# Side-chain swaps in a minibinder against a Pseudomonas FtsK gamma domain-containing protein

The target was an FtsK gamma domain-containing protein from Pseudomonas.

Target sequence: MSIEKCREEFERTNGRDHRRQPPKGTNYIDPMAQADWESFKKGWDQCREALEQSTVSPEVQAMLSFFEAGEAEEIRMAEAFVRESERCSISALQRKFKIGYNRACRLMDRLVALKVVSPIDTEGRRTVLPEQVKP

Starting binder sequence: GLSKKEQKRIIRQYLRRIDAEIAELMGFRDELYAKHGRLPETVAIPGEIIAKGREAKRLFRARLRSL

This is the structural model for those sequences.
Amino acid sequence: MSIEKCREEFERTNGRDHRRQPPKGTNYIDPMAQADWESFKKGWDQCREALEQSTVSPEVQAMLSFFEAGEAEEIRMAEAFVRESERCSISALQRKFKIGYNRACRLMDRLVALKVVSPIDTEGRRTVLPEQVKP
Amino acid sequence: GLSKKEQKRIIRQYLRRIDAEIAELMGFRDELYAKHGRLPETVAIPGEIIAKGREAKRLFRARLRSL
Repeated sequence: MSIEKCREEFERTNGRDHRRQPPKGTNYIDPMAQADWESFKKGWDQCREALEQSTVSPEVQAMLSFFEAGEAEEIRMAEAFVRESERCSISALQRKFKIGYNRACRLMDRLVALKVVSPIDTEGRRTVLPEQVKP
Repeated sequence: GLSKKEQKRIIRQYLRRIDAEIAELMGFRDELYAKHGRLPETVAIPGEIIAKGREAKRLFRARLRSL
């Protein structure tokens, strides 16, 4: 969660003048808007901190932990598959893992972000990338 | 404030989602076993992950009984 997302929510719900002081634009010109922002941000930070300190029920925490572990394992299995088979198309993922198109696209996006598969090139091709060596 | 009825409905939806994910993970494991006789180390599903799903179900079932 970024401070920009927090500020977007504030401005959506606050009715004051949101013009900002140049050049950085970190402070509002209207001192009442600035005071409201500081209070809103303080409350936002306190709420986020309370959620991070496990105010979520034990059953929901266990479920989220399970889904996170399962997703990480799916990504590892997909990486092993593409490296062993040299196949890195959406349809190859769909057939191997018996998943729908949208789920396969999200899985491929994760493989691209992790530098396992190249972004699609100008000829519509993807390639399996070498394992990353520390720079 | 959600009603007890709404809470039960939501819990049952979560249980179904967890069941579906366990089945999917176990299905991947069984298919690999059928093809290779054993799982490659890089694609093995640790029993620990399946156990996490079963523990989440146990907790949700306990909450459901308490409502």

Every structure and binding outcome described here was predicted by computation, not measured.

## Variant 1: T42Y/L59Y

Following T42Y/L59Y, predicted binding was greatly reduced. In the binder's second helix, Leu59 had rested against target Glu59, while Thr42 had only grazed target Arg76. The variant could not be placed reliably on the target. A bulky tyrosine may have crowded the interface, but neither swap could be blamed individually.

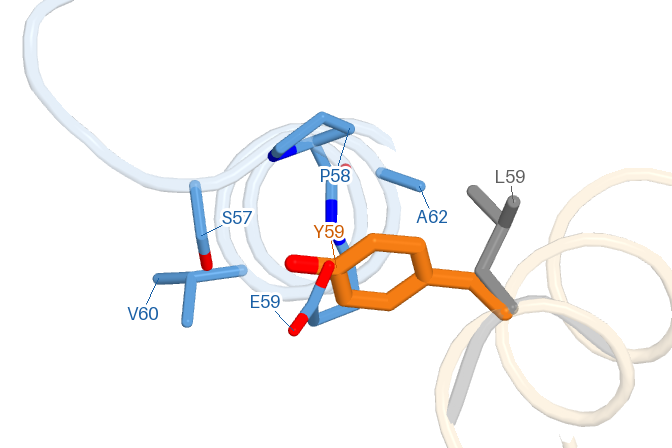
L59Y overlaid on the earlier pose near target Pro58, Glu59 and Ala62, with the old side chain gray, the new one orange and target residues blue. In every panel, a dashed line is a polar contact in that particular model; the description keeps to bonds found in a majority of the models.

## Variant 2: R17D/G53A

With R17D/G53A applied, binding was expected to be far weaker. Binder Arg17, in the first helix, had lain against target Phe67, and binder Gly53, in the second, had brushed target Phe66. No dependable complex emerged. Aspartate may have been too short to cover Phe67, or alanine's methyl group may have crowded Phe66.

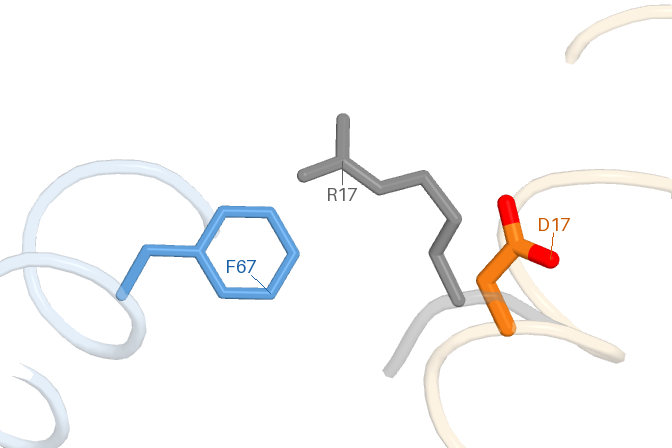
R17D overlaid on the earlier pose beside target Phe67.

## Variant 3: E21I/P46K

When E21I/P46K was modelled, the starting design remained the better binder by far. Binder Glu21, in the first helix, had touched target Phe66 and Phe67 and formed a salt bridge with Arg103. Binder Pro46, in the second, had scarcely reached target Glu73. Isoleucine cannot form that bridge, a possible cause, although the paired swaps and an uncertain pose left the question open.

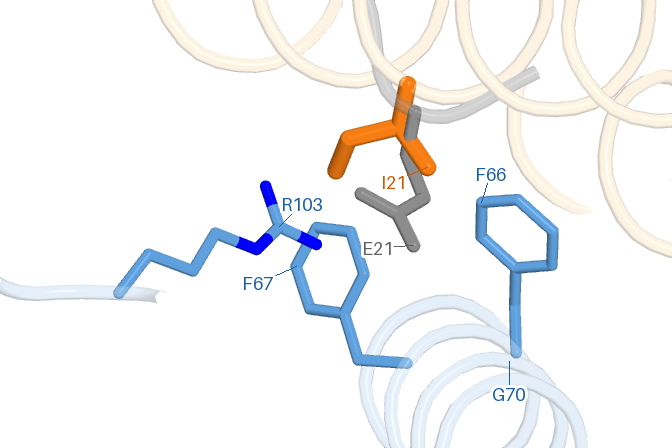
E21I overlaid on the earlier pose near target Phe66, Phe67 and Arg103.

## Variant 4: G53D

Following G53D, computed binding fell sharply. Binder Gly53 had made only glancing contact with target Phe66, and the variant had no convincing pose. Glycine lacks a side chain, so it may have let the helix approach the aromatic ring closely, leaving little room for aspartate.

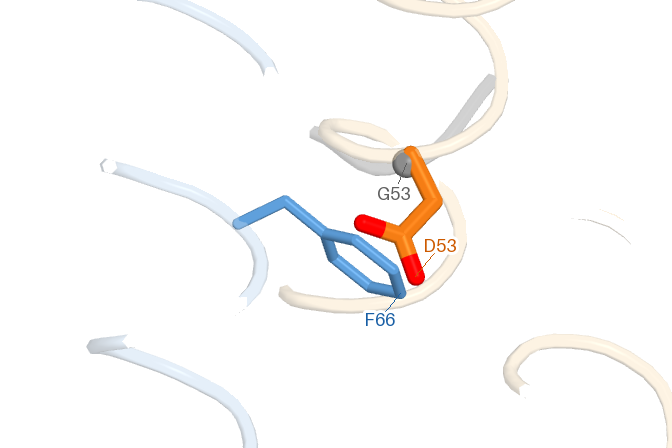
G53D overlaid on the earlier pose beside target Phe66.

## Variant 5: A56M

With A56M applied, predicted binding was much poorer. Ala56, in the binder's second helix, had nestled against target Ala62 and Met63, whereas methionine gave no reliable complex. Both side chains are nonpolar, which suggested that size was the problem.

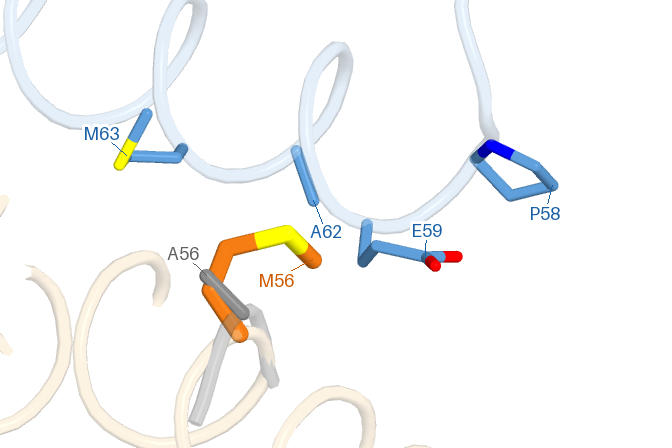
A56M overlaid on the earlier pose near target Glu59, Ala62 and Met63.

## Variant 6: E41W

When E41W was tried, the starting design was predicted to bind far better than the variant. Glu41, in the binder's second helix, had made no lasting contact with the target, yet tryptophan left the binder's placement uncertain. The contacts did not explain this loss.

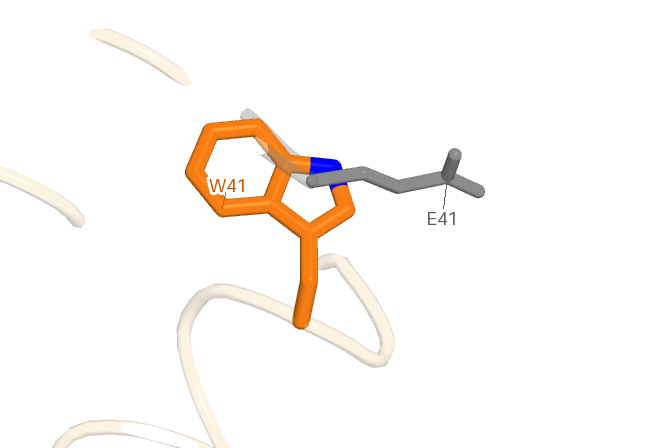
E41W overlaid on the earlier pose, with no target residue near enough to draw.

## Variant 7: F60L

Following F60L, predicted binding was essentially unaltered, and the swap was not kept. Phe60, in the binder's second helix, had covered target Glu59, Val60 and Met63. Leucine reached only Glu59, and binder Ile18 also lost touch with target Met63. A smaller hydrophobic side chain apparently sufficed here, so lost contacts need not mean a worse design.

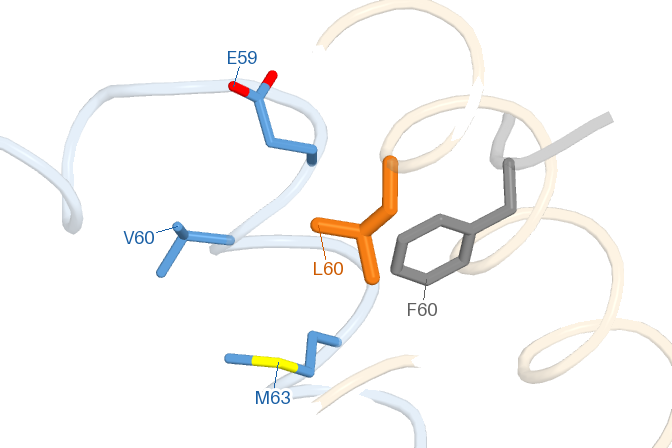
F60L beside target Glu59, Val60 and Met63.

## Variant 8: F60P

With F60P applied, modelled binding dropped steeply. The packing of binder Phe60 against target Glu59, Val60 and Met63 gave way to an unreliable pose. Since leucine had been tolerated, the likely culprit was proline's effect on the backbone: it lacks the amide hydrogen that a helix uses for hydrogen bonding.

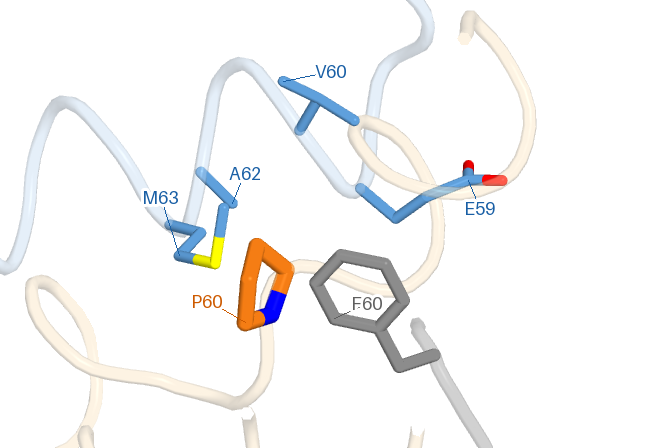
F60P overlaid on the earlier pose near target Glu59, Val60 and Met63.

## Variant 9: V43K

When V43K was made, the variant roughly matched the starting design in predicted binding and was set aside. Val43, in the binder's second helix, had skimmed target Glu73, Met77 and Ala80, while lysine found no steady partner. A salt bridge appeared between binder Lys35 and target Glu84, without evident net benefit.

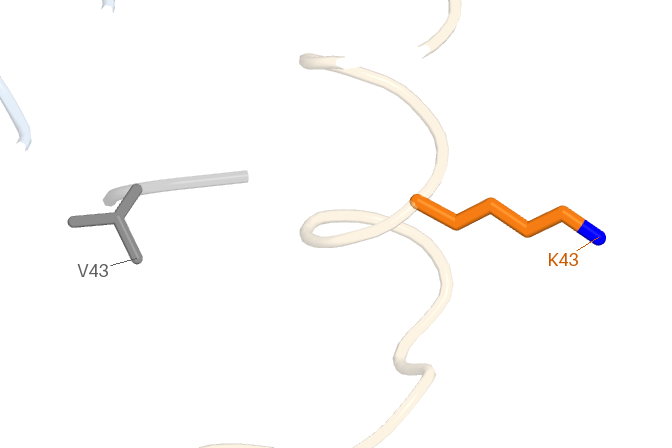
V43K with the old binder overlaid on the new pose and no target residue near enough to draw.

## Variant 10: G53K

Following G53K, predicted binding was severely reduced. Binder Gly53 had sat lightly against target Phe66, and lysine yielded no trustworthy complex. Both charges had now fared badly here, pointing to a shortage of space more than to the sign of the charge.

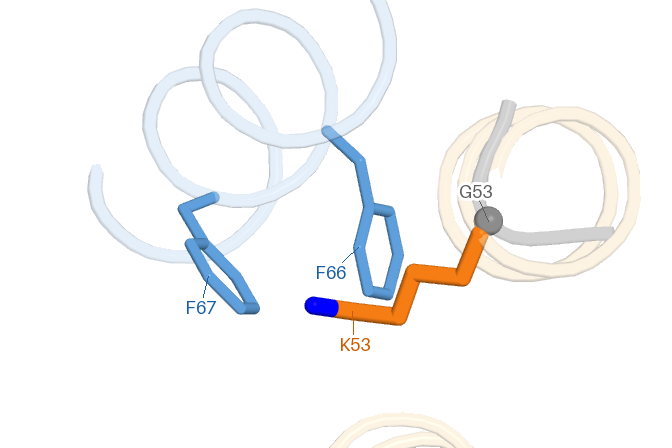
G53K overlaid on the earlier pose beside target Phe66 and Phe67.

## Variant 11: P46Q

With P46Q applied, predicted binding was enhanced, and this variant became the best design so far. Binder Pro46 had hardly touched target Glu73, but glutamine lay against it and formed a hydrogen bond. The amide's ability to donate to a carboxylate probably helped, and removing proline may also have steadied the second helix.

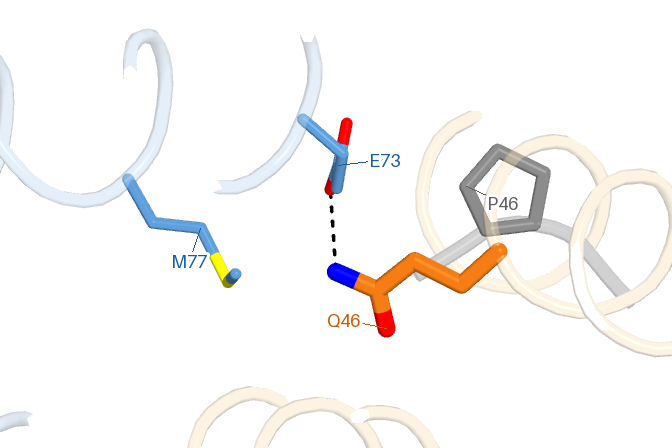
P46Q beside target Glu73 and Met77.

## Variant 12: G53K

When G53K was added on top of P46Q, the best design so far remained much the stronger predicted binder. The slight contact of binder Gly53 with target Phe66 again gave way to an uncertain placement. Glutamine at binder position 46 had seemingly done nothing to make room for lysine.

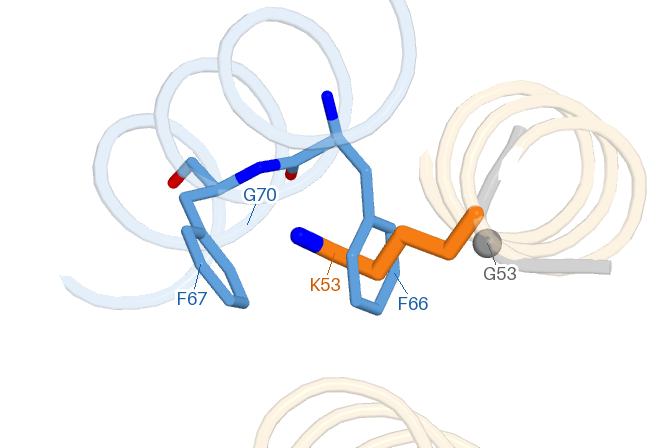
G53K overlaid on the earlier pose near target Phe66, Phe67 and Gly70.

## Variant 13: Y14R

Following Y14R, computed binding was far weaker. Tyr14, in the binder's first helix, had leaned on target Met63, and no credible pose was found with arginine. Aromatic rings pair well with methionine, so a charged group was probably a poor substitute.

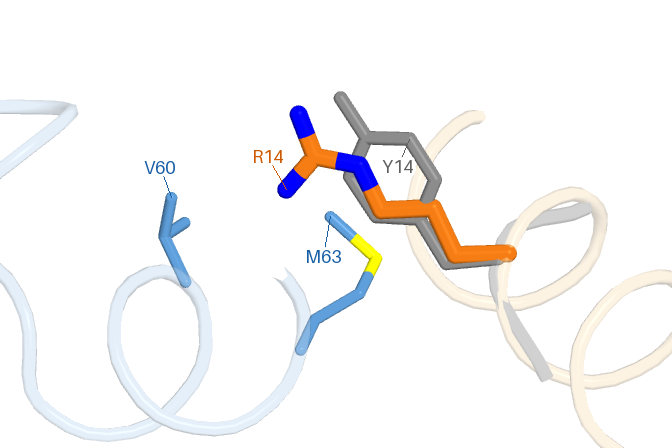
Y14R overlaid on the earlier pose beside target Val60 and Met63.

## Variant 14: E24R

With E24R applied, binding was predicted to improve, and the swap joined P46Q in the best design so far. Glu24, in the binder's first helix, had formed a salt bridge with target Arg103 but sat near the like-charged Glu74. Arginine reversed this arrangement, bridging to Glu74 while lying near Arg103, and added a hydrogen bond to the backbone of target Phe97. Its reach and extra bond may have made this the better compromise.

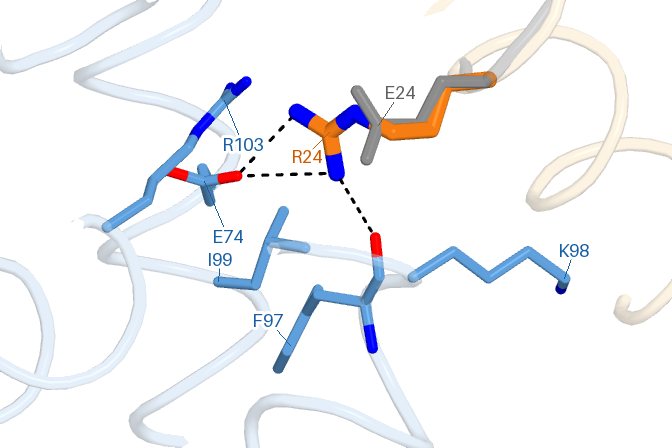
E24R with the old binder overlaid on the new pose, near target Glu74, Phe97 and Arg103.

## Variant 15: T42K/Q46R

When T42K/Q46R was modelled, it bound about as well as the best design so far, and neither swap was kept. Binder Thr42 had grazed target Glu73, whereas lysine made no persistent contact. Binder Arg46 replaced glutamine's hydrogen bond to Glu73 with a salt bridge and also touched target Met77. Either way of engaging Glu73 seemed workable, unless the swaps offset each other.

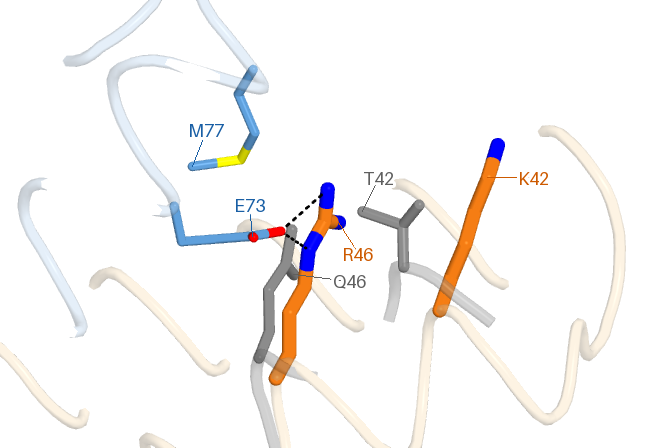
Q46R and T42K near target Glu73 and Met77.

## Variant 16: I18W/R63Y

Following I18W/R63Y, predicted binding declined drastically. Binder Ile18, in the first helix, had fitted against target Met63 and Phe66, and binder Arg63, in the second, had formed a salt bridge with target Glu59. The variant had no reliable pose. Tryptophan may have overfilled the site, and tyrosine lacks the charge for that bridge, but their effects could not be separated.

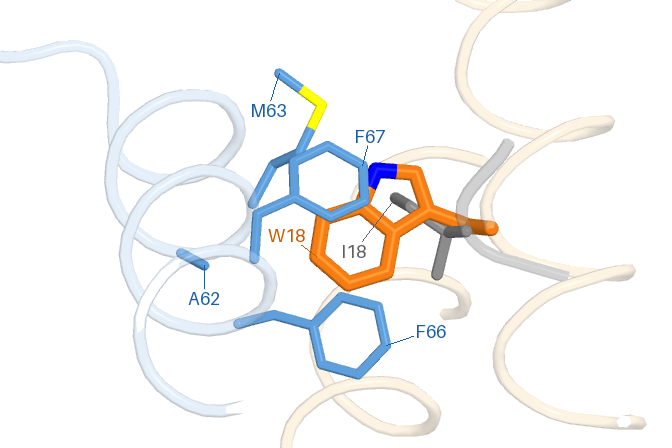
I18W overlaid on the earlier pose near target Met63, Phe66 and Phe67.

## Variant 17: Q13F/R54K

With Q13F/R54K applied, predicted binding was roughly maintained, and the swaps were not carried forward. Binder positions 13 and 54, in the first and second helices respectively, had no stable target contact before or after, which probably explained the lack of effect.

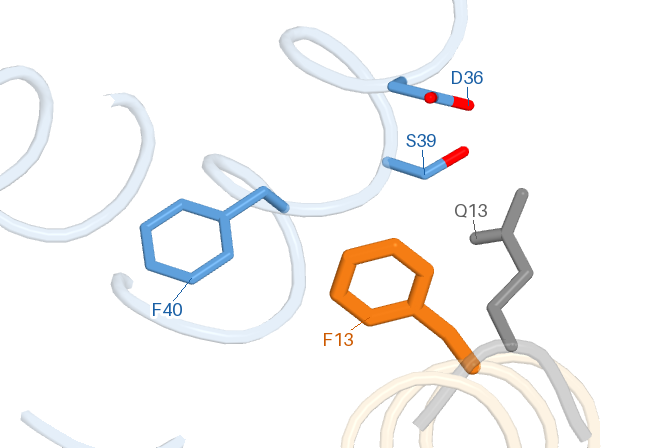
Q13F with target Asp36, Ser39 and Phe40.

## Variant 18: I45R/I50F

When I45R/I50F was introduced, the best design so far was outperformed in predicted binding, and both second-helix swaps were kept. Binder Ile45 had only brushed target Glu73 and Arg76. Arginine formed a salt bridge with Glu73 and lay against Arg76 despite their like charges. Binder position 50 made no steady contact as either residue.

Elsewhere, binder Leu25 gained contact with target Gly70 and Glu73, as did binder Phe28 with target Glu74. In exchange, the binder lost Glu21's bridge to target Arg103, Arg24's bond to target Phe97 and Gln46's packing against target Glu73. The new bridge plausibly contributed, but neither swap was tested alone.

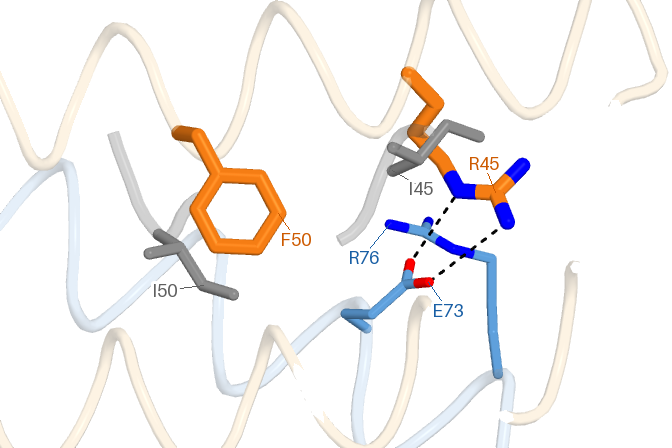
I45R and I50F with target Glu73 and Arg76.

## What the predictions favored

The best design overall carried E24R/I45R/P46Q/I50F. It was predicted to bind far better than the start, with a confidently modelled interface.

Final sequence: GLSKKEQKRIIRQYLRRIDAEIARLMGFRDELYAKHGRLPETVARQGEIFAKGREAKRLFRARLRSL

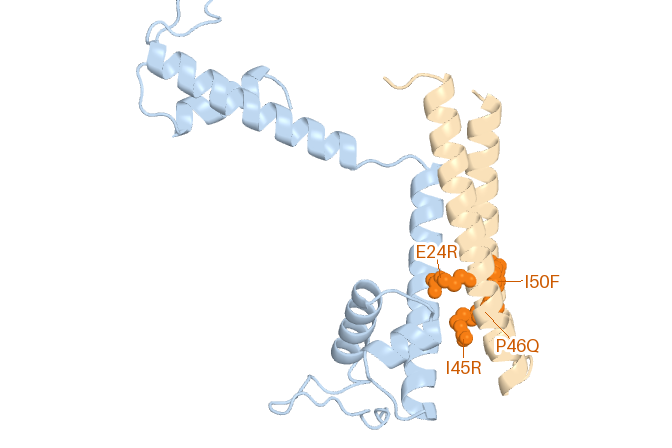
The final complex, with the target pale blue, the binder pale orange and the side chains that differ from the start as orange spheres.

The predictions favored a binder that covered the target's hydrophobic patch at Met63, Phe66 and Phe67, using Tyr14, Ile18, Ile22, Leu25 and the side-chain stems of Glu21 and Lys52. Binder position 60 accepted phenylalanine or leucine, and binder Phe28 and Leu32 extended the nonpolar cover to target Met77.

Around this core, they favored hydrogen-bond donors and positive charges facing the target's glutamates: binder Arg24 opposite Glu74, and glutamine at binder position 46 opposite Glu73. Arginine at binder position 45 or 46 also paired with Glu73, though each was tested only alongside another swap. In the final model, binder Arg63, Lys35 and Glu31 formed further salt bridges with target Glu59, Glu84 and Lys96, respectively.

The binder changes to avoid were enlarging Gly53 or Ala56, putting proline at position 60, replacing Tyr14 with arginine and, for reasons the contacts did not reveal, placing tryptophan at position 41. Paired swaps that removed Arg17, Ile18, Glu21, Leu59 or Arg63 also fared badly, which argued for caution at those positions.